Tuning a nanobody against a STAS domain

The starting design is a nanobody modelled with all three CDR loops against a STAS domain-containing protein from Micromonosporaceae. CDR1 lies along a target strand, CDR2 rests on a helix, and CDR3 reaches between that helix and the loop leading into it. Nothing here was measured: every structure and every effect on binding comes from a prediction.

Target sequence: MRTRDDGTIVLQPHGEVGLDAAVELRQTLVHLVRRVRPCRLVVDLAEVTSLDDINAGTLVAIVPVADEHGVAVFLDNSPAGVADLLCACGVPQQRLRPLPA

Starting nanobody: EVQLVESGGGLVQAGDSLRLSCTASGRNFITASFAWFRQAPGKEREFVSVIRMILGRTDYADSVRGRFSISADSAKNTVYLQMNSLKPEDTAVYYCAVRGTWTPRLSPSESRYDHWGQGTQVTVSS

Residues are numbered sequentially along each chain, without an antibody numbering scheme. All mutations are in the nanobody, and each mutant is compared with the template, the best design so far.

What does R105Y do to CDR3, where Arg105 forms a salt bridge with target Asp20? Predicted affinity drops sharply, and the mutant has no reliable pose. Tyrosine has no positive charge to offer the aspartate, which may be the reason.

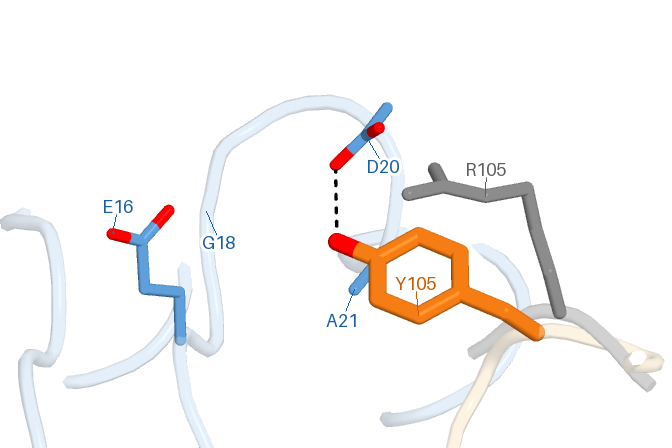
R105Y near target Asp20 and Ala21, with the old side chain in gray, the new one in orange and target residues in blue. These views use one predicted model apiece and draw its polar contacts as dashes; the description keeps to bonds found in a majority of the models.

What about I30L, P104F and R105F together? Ile30 rests on target Ile9, Pro104 on target Ala21, and Arg105 pairs with target Asp20. The calculation strongly disfavors this mutant and cannot place it with confidence. The positive charge is gone again, but any of the three mutations could contribute.

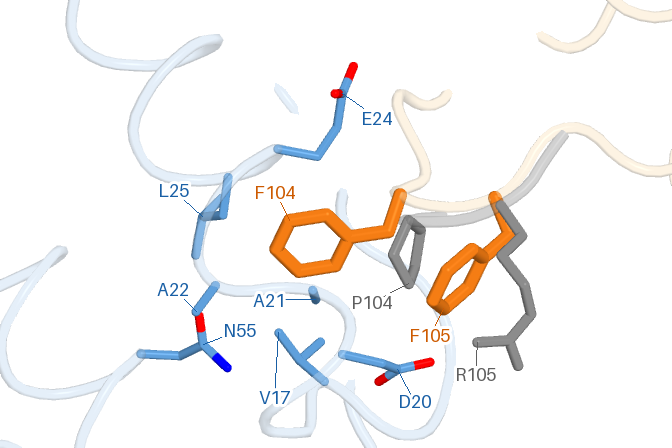
P104F and R105F, overlaid on the template's pose, near target Asp20, Ala21 and Glu24.

How does the combination R52Y, L55I and R112E fare? Arg52 forms a salt bridge with target Glu24, Leu55 lies against target Gln27 and His31, and Arg112 grazes target His14. It ranks far worse, with no dependable binding geometry. Removing two positive charges near an acidic helix could be costly, as could reshaping residue 55.

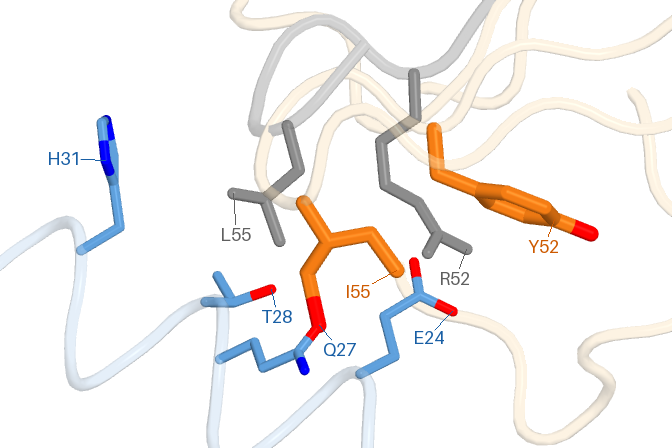
L55I and R52Y beside target Glu24, Gln27, Thr28 and His31.

And R52Q alone, which replaces that same partner of target Glu24? Predicted affinity is essentially unchanged, and the template stays. Gln52 hydrogen-bonds to the glutamate, while Ile30 gains target Val36 and Trp102 bonds to target Thr28. A neutral donor appears sufficient, perhaps because the nanobody's Arg57 still pairs with Glu24.

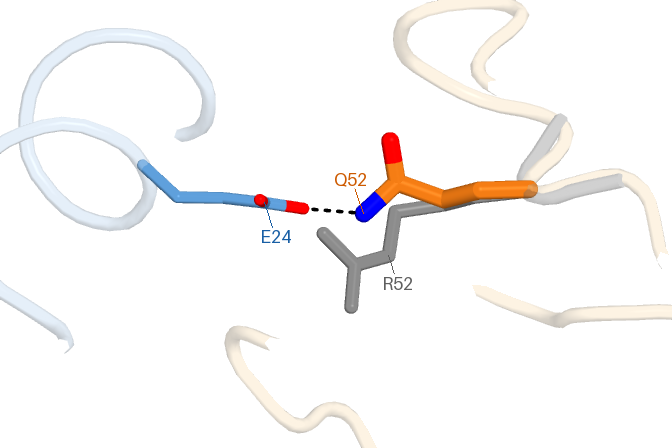
R52Q next to target Glu24.

What happens with I54V, G100L and P108R? Ile54 sits against target Thr28, His31 and Leu32, Gly100 brushes target Met1, and Pro108 has no lasting contact. Predicted binding is much stronger, and this mutant becomes the template. Val54 keeps all three partners, while Leu100 and Arg108 make no consistent contact. In CDR1, Ile30 gains target Leu32 and Thr31 gains side-chain packing on target Val10. The smaller valine may let the loops settle closer, or the other two mutations may shape CDR3; the credit cannot be divided.

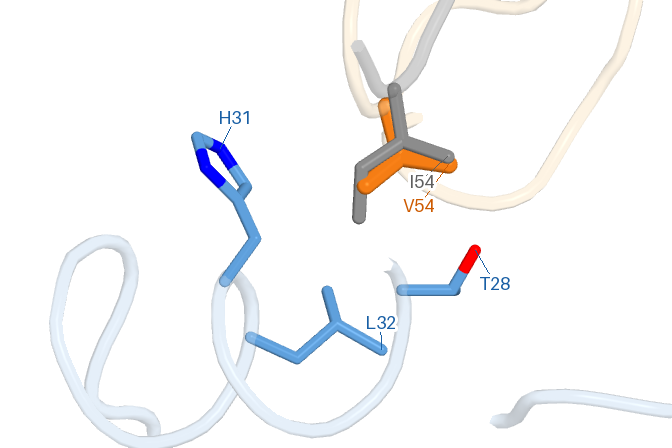
I54V against target Thr28, His31 and Leu32.

How does L55V affect the neighboring position, where leucine spans target Gln27 and His31? It is expected to reduce affinity greatly. Valine keeps Gln27 but loses His31, suggesting that it is too short to cover both.

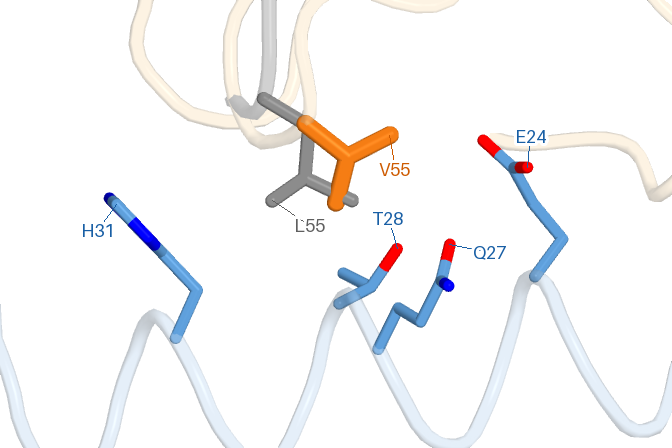
L55V facing target Glu24, Gln27, Thr28 and His31.

What if L55P puts a proline over target Gln27 and His31 instead? Predicted affinity decreases. Proline only skims target Glu24, Gln27 and Thr28, so leucine's reach again seems to matter. The contacts do not explain why proline costs less than valine.

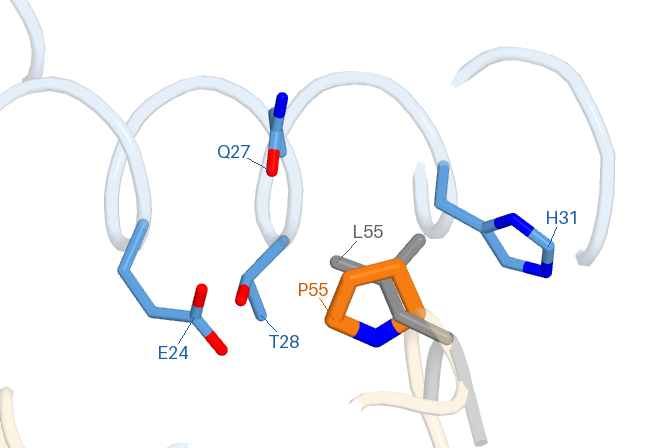
L55P facing target Glu24, Gln27, Thr28 and His31.

Where do L55I, R57S and P104T lead? Besides Leu55 on target Gln27 and His31 and Pro104 on target Ala21, this changes Arg57, which forms a salt bridge with target Glu24 and a hydrogen bond with Gln27. The mutant ranks much worse and lacks a trustworthy pose. Serine is too short and uncharged to do arginine's job, though it is only one of three suspects.

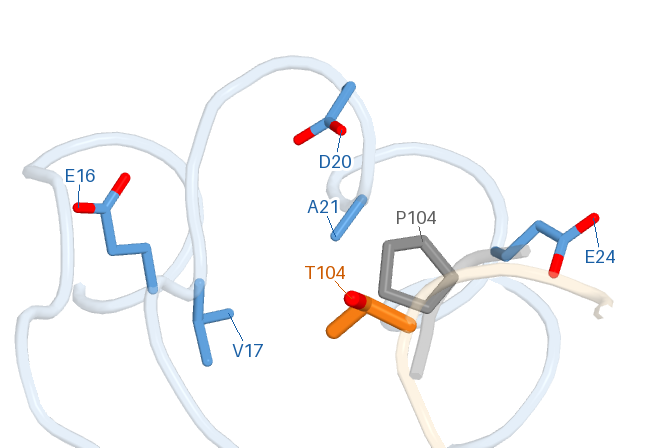
P104T near target Asp20, Ala21 and Glu24.

What do T101S, W102V and P104E do to CDR3? Thr101 touches target Gln12 and His14, and Pro104 touches target Ala21. Trp102 nestles among target Leu11, Pro13, Glu24 and Leu25, with backbone hydrogen bonds to Gln12 and His14. Predicted binding is far weaker, and no convincing complex emerges. Valine probably leaves much of the tryptophan's space empty, and the new glutamate may be repelled by target Asp20 and Glu24.

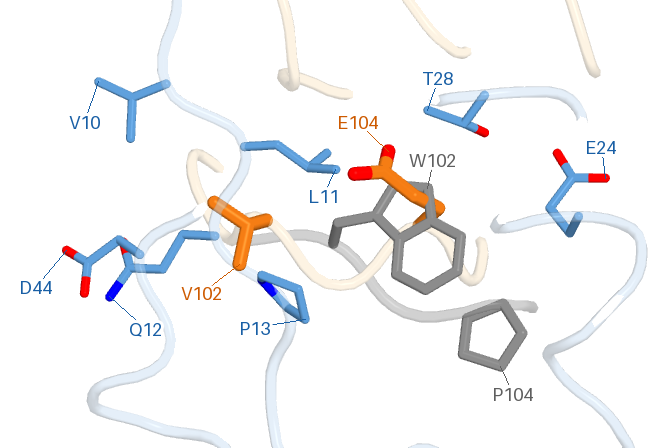
W102V and P104E, overlaid on the template's pose, near target Leu11, Gln12, Pro13 and Glu24.

How about T103Y, where the template's threonine leans on target His14? The calculation heavily disfavors it. Tyrosine keeps that contact and even adds a hydrogen bond to His14, while Thr31 loses its packing on target Val10. These contacts do not account for so large a penalty.

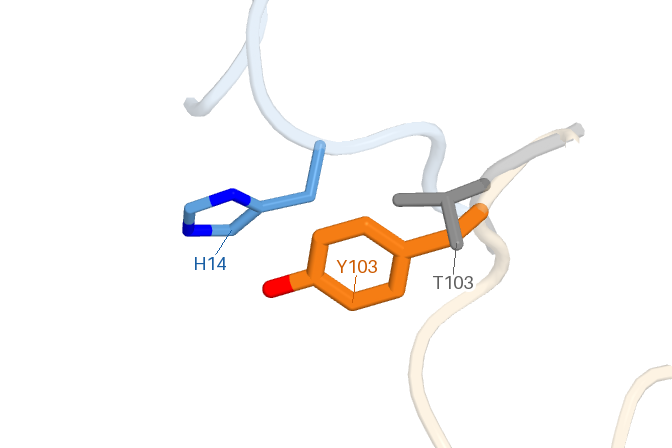
T103Y beside target His14.

What comes of I30L, R57M and P104F? Ile30 now touches target Ile9 and Leu32, Arg57 engages target Glu24 and Gln27, and Pro104 covers target Ala21. Predicted affinity falls steeply, leaving the pose uncertain. Methionine is long like arginine but cannot form its salt bridge, and the other two mutations may also fit poorly.

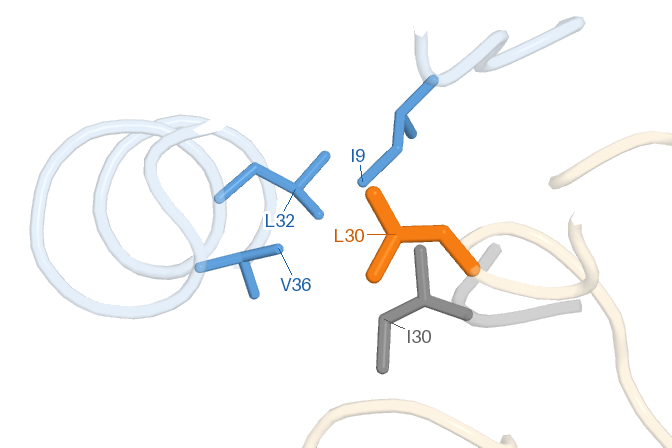
I30L, overlaid on the template's pose, near target Ile9, Leu32 and Val36.

What is the effect of T31I, V54L and R112Q? Thr31 hydrogen-bonds to the backbone of target Val10 and touches Val10, Leu11 and Leu32. Val54 meets target Thr28, His31 and Leu32, and Arg112 grazes target His14. The mutant ranks far below the template, without a credible pose. Isoleucine has no hydroxyl, and two enlarged side chains may crowd each other around target Leu32.

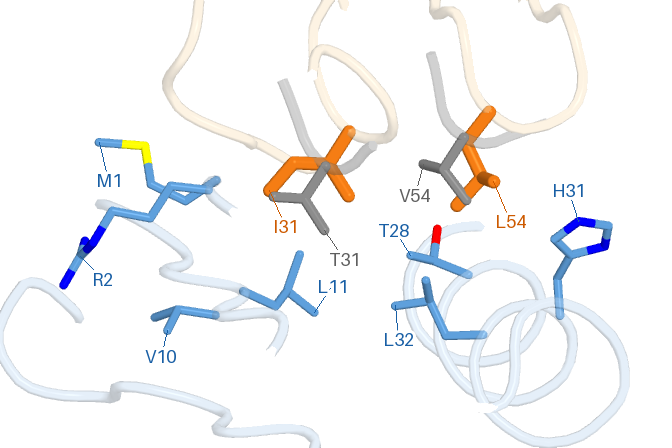
T31I and V54L near target Val10, Leu11, Thr28, His31 and Leu32.

What does P104F do by itself, replacing the proline on target Ala21? Predicted binding is much weaker, and the nanobody again cannot be placed reliably. This mutation alone could therefore account for both earlier mutants that carried it. Proline's compact ring restrains the backbone and may hold CDR3 in shape, something phenylalanine, threonine and glutamate would not do.

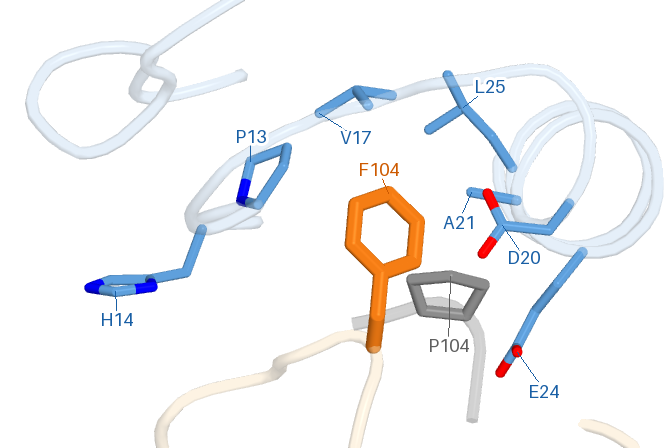
P104F near target Asp20, Ala21, Glu24 and Leu25.

What about T31V, a swap of similar size for the threonine that bonds to target Val10? It is expected to reduce affinity. Valine still touches target Leu11 and Leu32, but the hydrogen bond disappears, and Val54 loses target Leu32. Since the mutation trades a hydroxyl for a methyl, that bond to the strand probably matters.

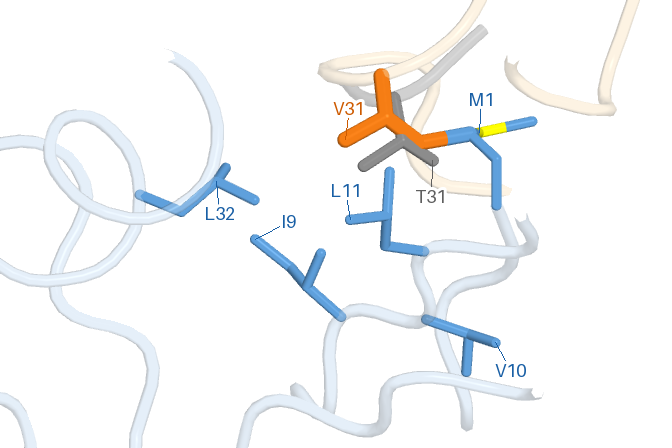
T31V beside target Val10, Leu11 and Leu32.

And V54L on its own, where valine meets target Thr28, His31 and Leu32? Predicted affinity decreases markedly. Leucine touches the same three residues, but Ile30 shifts from target Leu32 to Val36, and Thr31 loses its packing on target Val10. Both valine and isoleucine branch next to the backbone, and that shape may suit this spot better than leucine's.

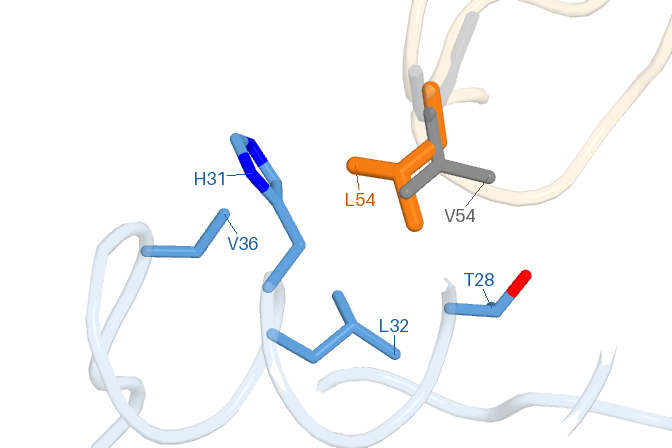
V54L against target Thr28, His31, Leu32 and Val36.

How do R57A, R99K and R112E fare together? Arg57 engages target Glu24 and Gln27, while Arg99 and Arg112 only brush target His14. The mutant ranks worse. None of the new residues holds a contact, although Arg52 gains packing on target Glu24 and Trp102 on target Ala21. Losing Arg57's polar bonds is the likeliest cause, but it is not tested alone.

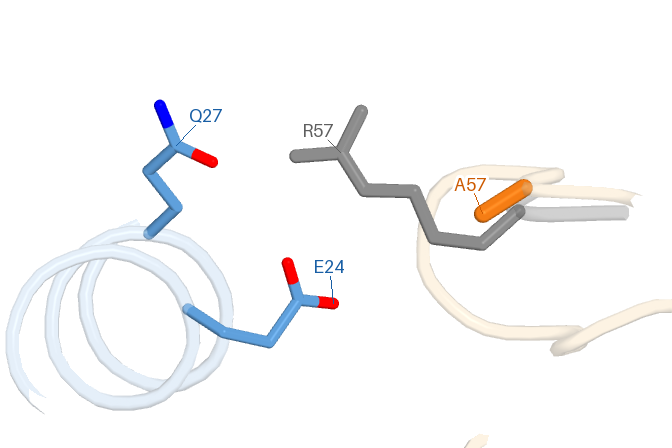
R57A near target Glu24 and Gln27.

What happens with L55Y, R99K and L100S? Leu55 covers target Gln27 and His31, Arg99 grazes target His14, and Leu100 has no stable partner. The calculation strongly disfavors the set. Tyr55 hydrogen-bonds to target Glu24 and lies on Gln27 and Thr28, leaving His31, while Arg57 loses its bond to Gln27. Ser100 touches target Met1, Lys99 has no regular contact, and the nanobody's Arg27 comes close to the like-charged target Arg2. Tyrosine may disturb CDR2's fit, although losing Leu100 could matter too.

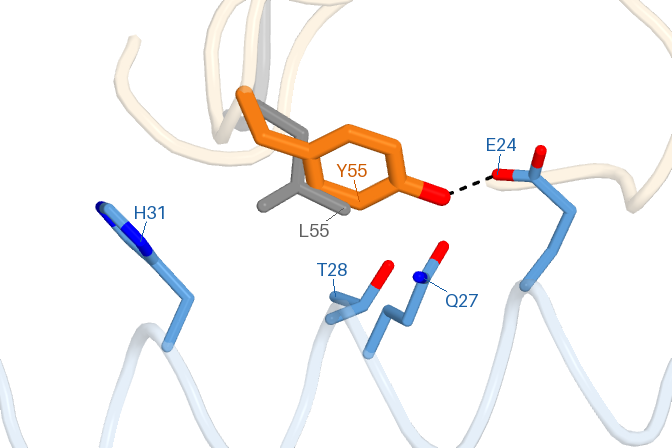
L55Y facing target Glu24, Gln27, Thr28 and His31.

What does M53V do, at a CDR2 methionine with no consistent target contact? Predicted affinity increases, and the mutant becomes the template. Valine has no steady partner either. Ile30 gains target Val36 and Trp102 gains target Ala21, while Thr31's packing on target Val10 and Thr103's on target His14 drop away. The effect is presumably indirect, perhaps through the shape of CDR2.

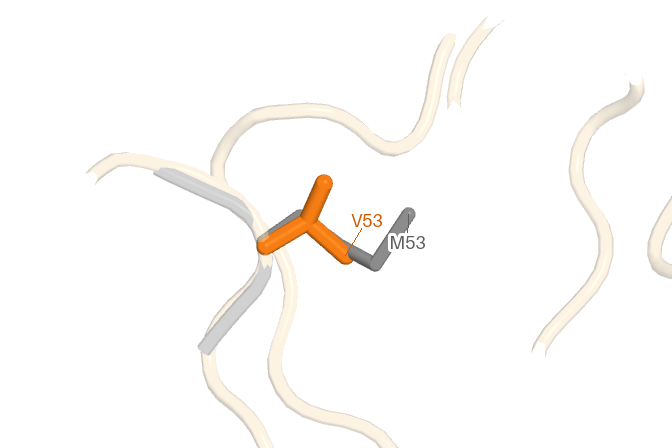
M53V, with no target residue close enough to be drawn.

That mutant is the best design overall. It carries M53V, I54V, G100L and P108R, ranks far better than the start, and has a confidently predicted interface.

Final nanobody: EVQLVESGGGLVQAGDSLRLSCTASGRNFITASFAWFRQAPGKEREFVSVIRVVLGRTDYADSVRGRFSISADSAKNTVYLQMNSLKPEDTAVYYCAVRLTWTPRLSRSESRYDHWGQGTQVTVSS

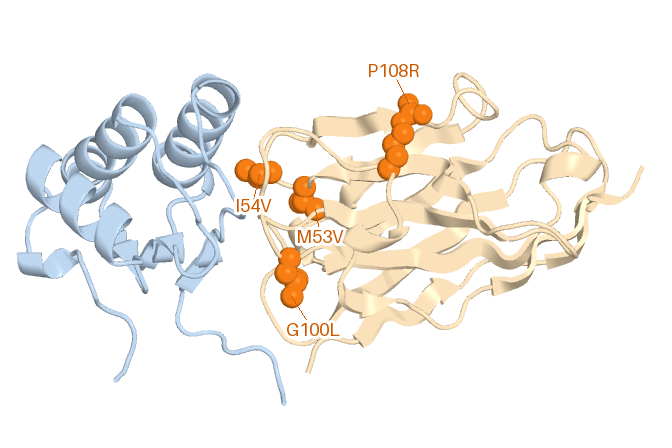
The final complex, with the target in pale blue, the nanobody in pale orange and side chains that differ from the start as orange spheres.

For this target, the predictions favor a tryptophan at nanobody position 102, filling the space among target Leu11, Pro13, Ala21, Glu24 and Leu25 while its backbone bonds to the target loop. Nearby they favor threonine at 103 and proline at 104. Along the strand, they favor Ile30 on target Ile9 and a hydroxyl at 31 for the backbone of target Val10.

On the helix, the preferred pattern is valine at 54, supported by valine at 53, and leucine at 55 to span target Gln27 and His31. Target Glu24 is best met with polar partners: arginine at 57, and arginine or glutamine at 52. Arg105 also seems worth keeping, although its salt bridge to target Asp20 is not among the final design's contacts.

The calculations argue against aromatic residues at 103 to 105, leucine at 54, shorter side chains at 55 and a purely nonpolar residue at 31. An added hydrogen bond is no guarantee of stronger predicted binding, and residues that never touch the target can still be worth changing.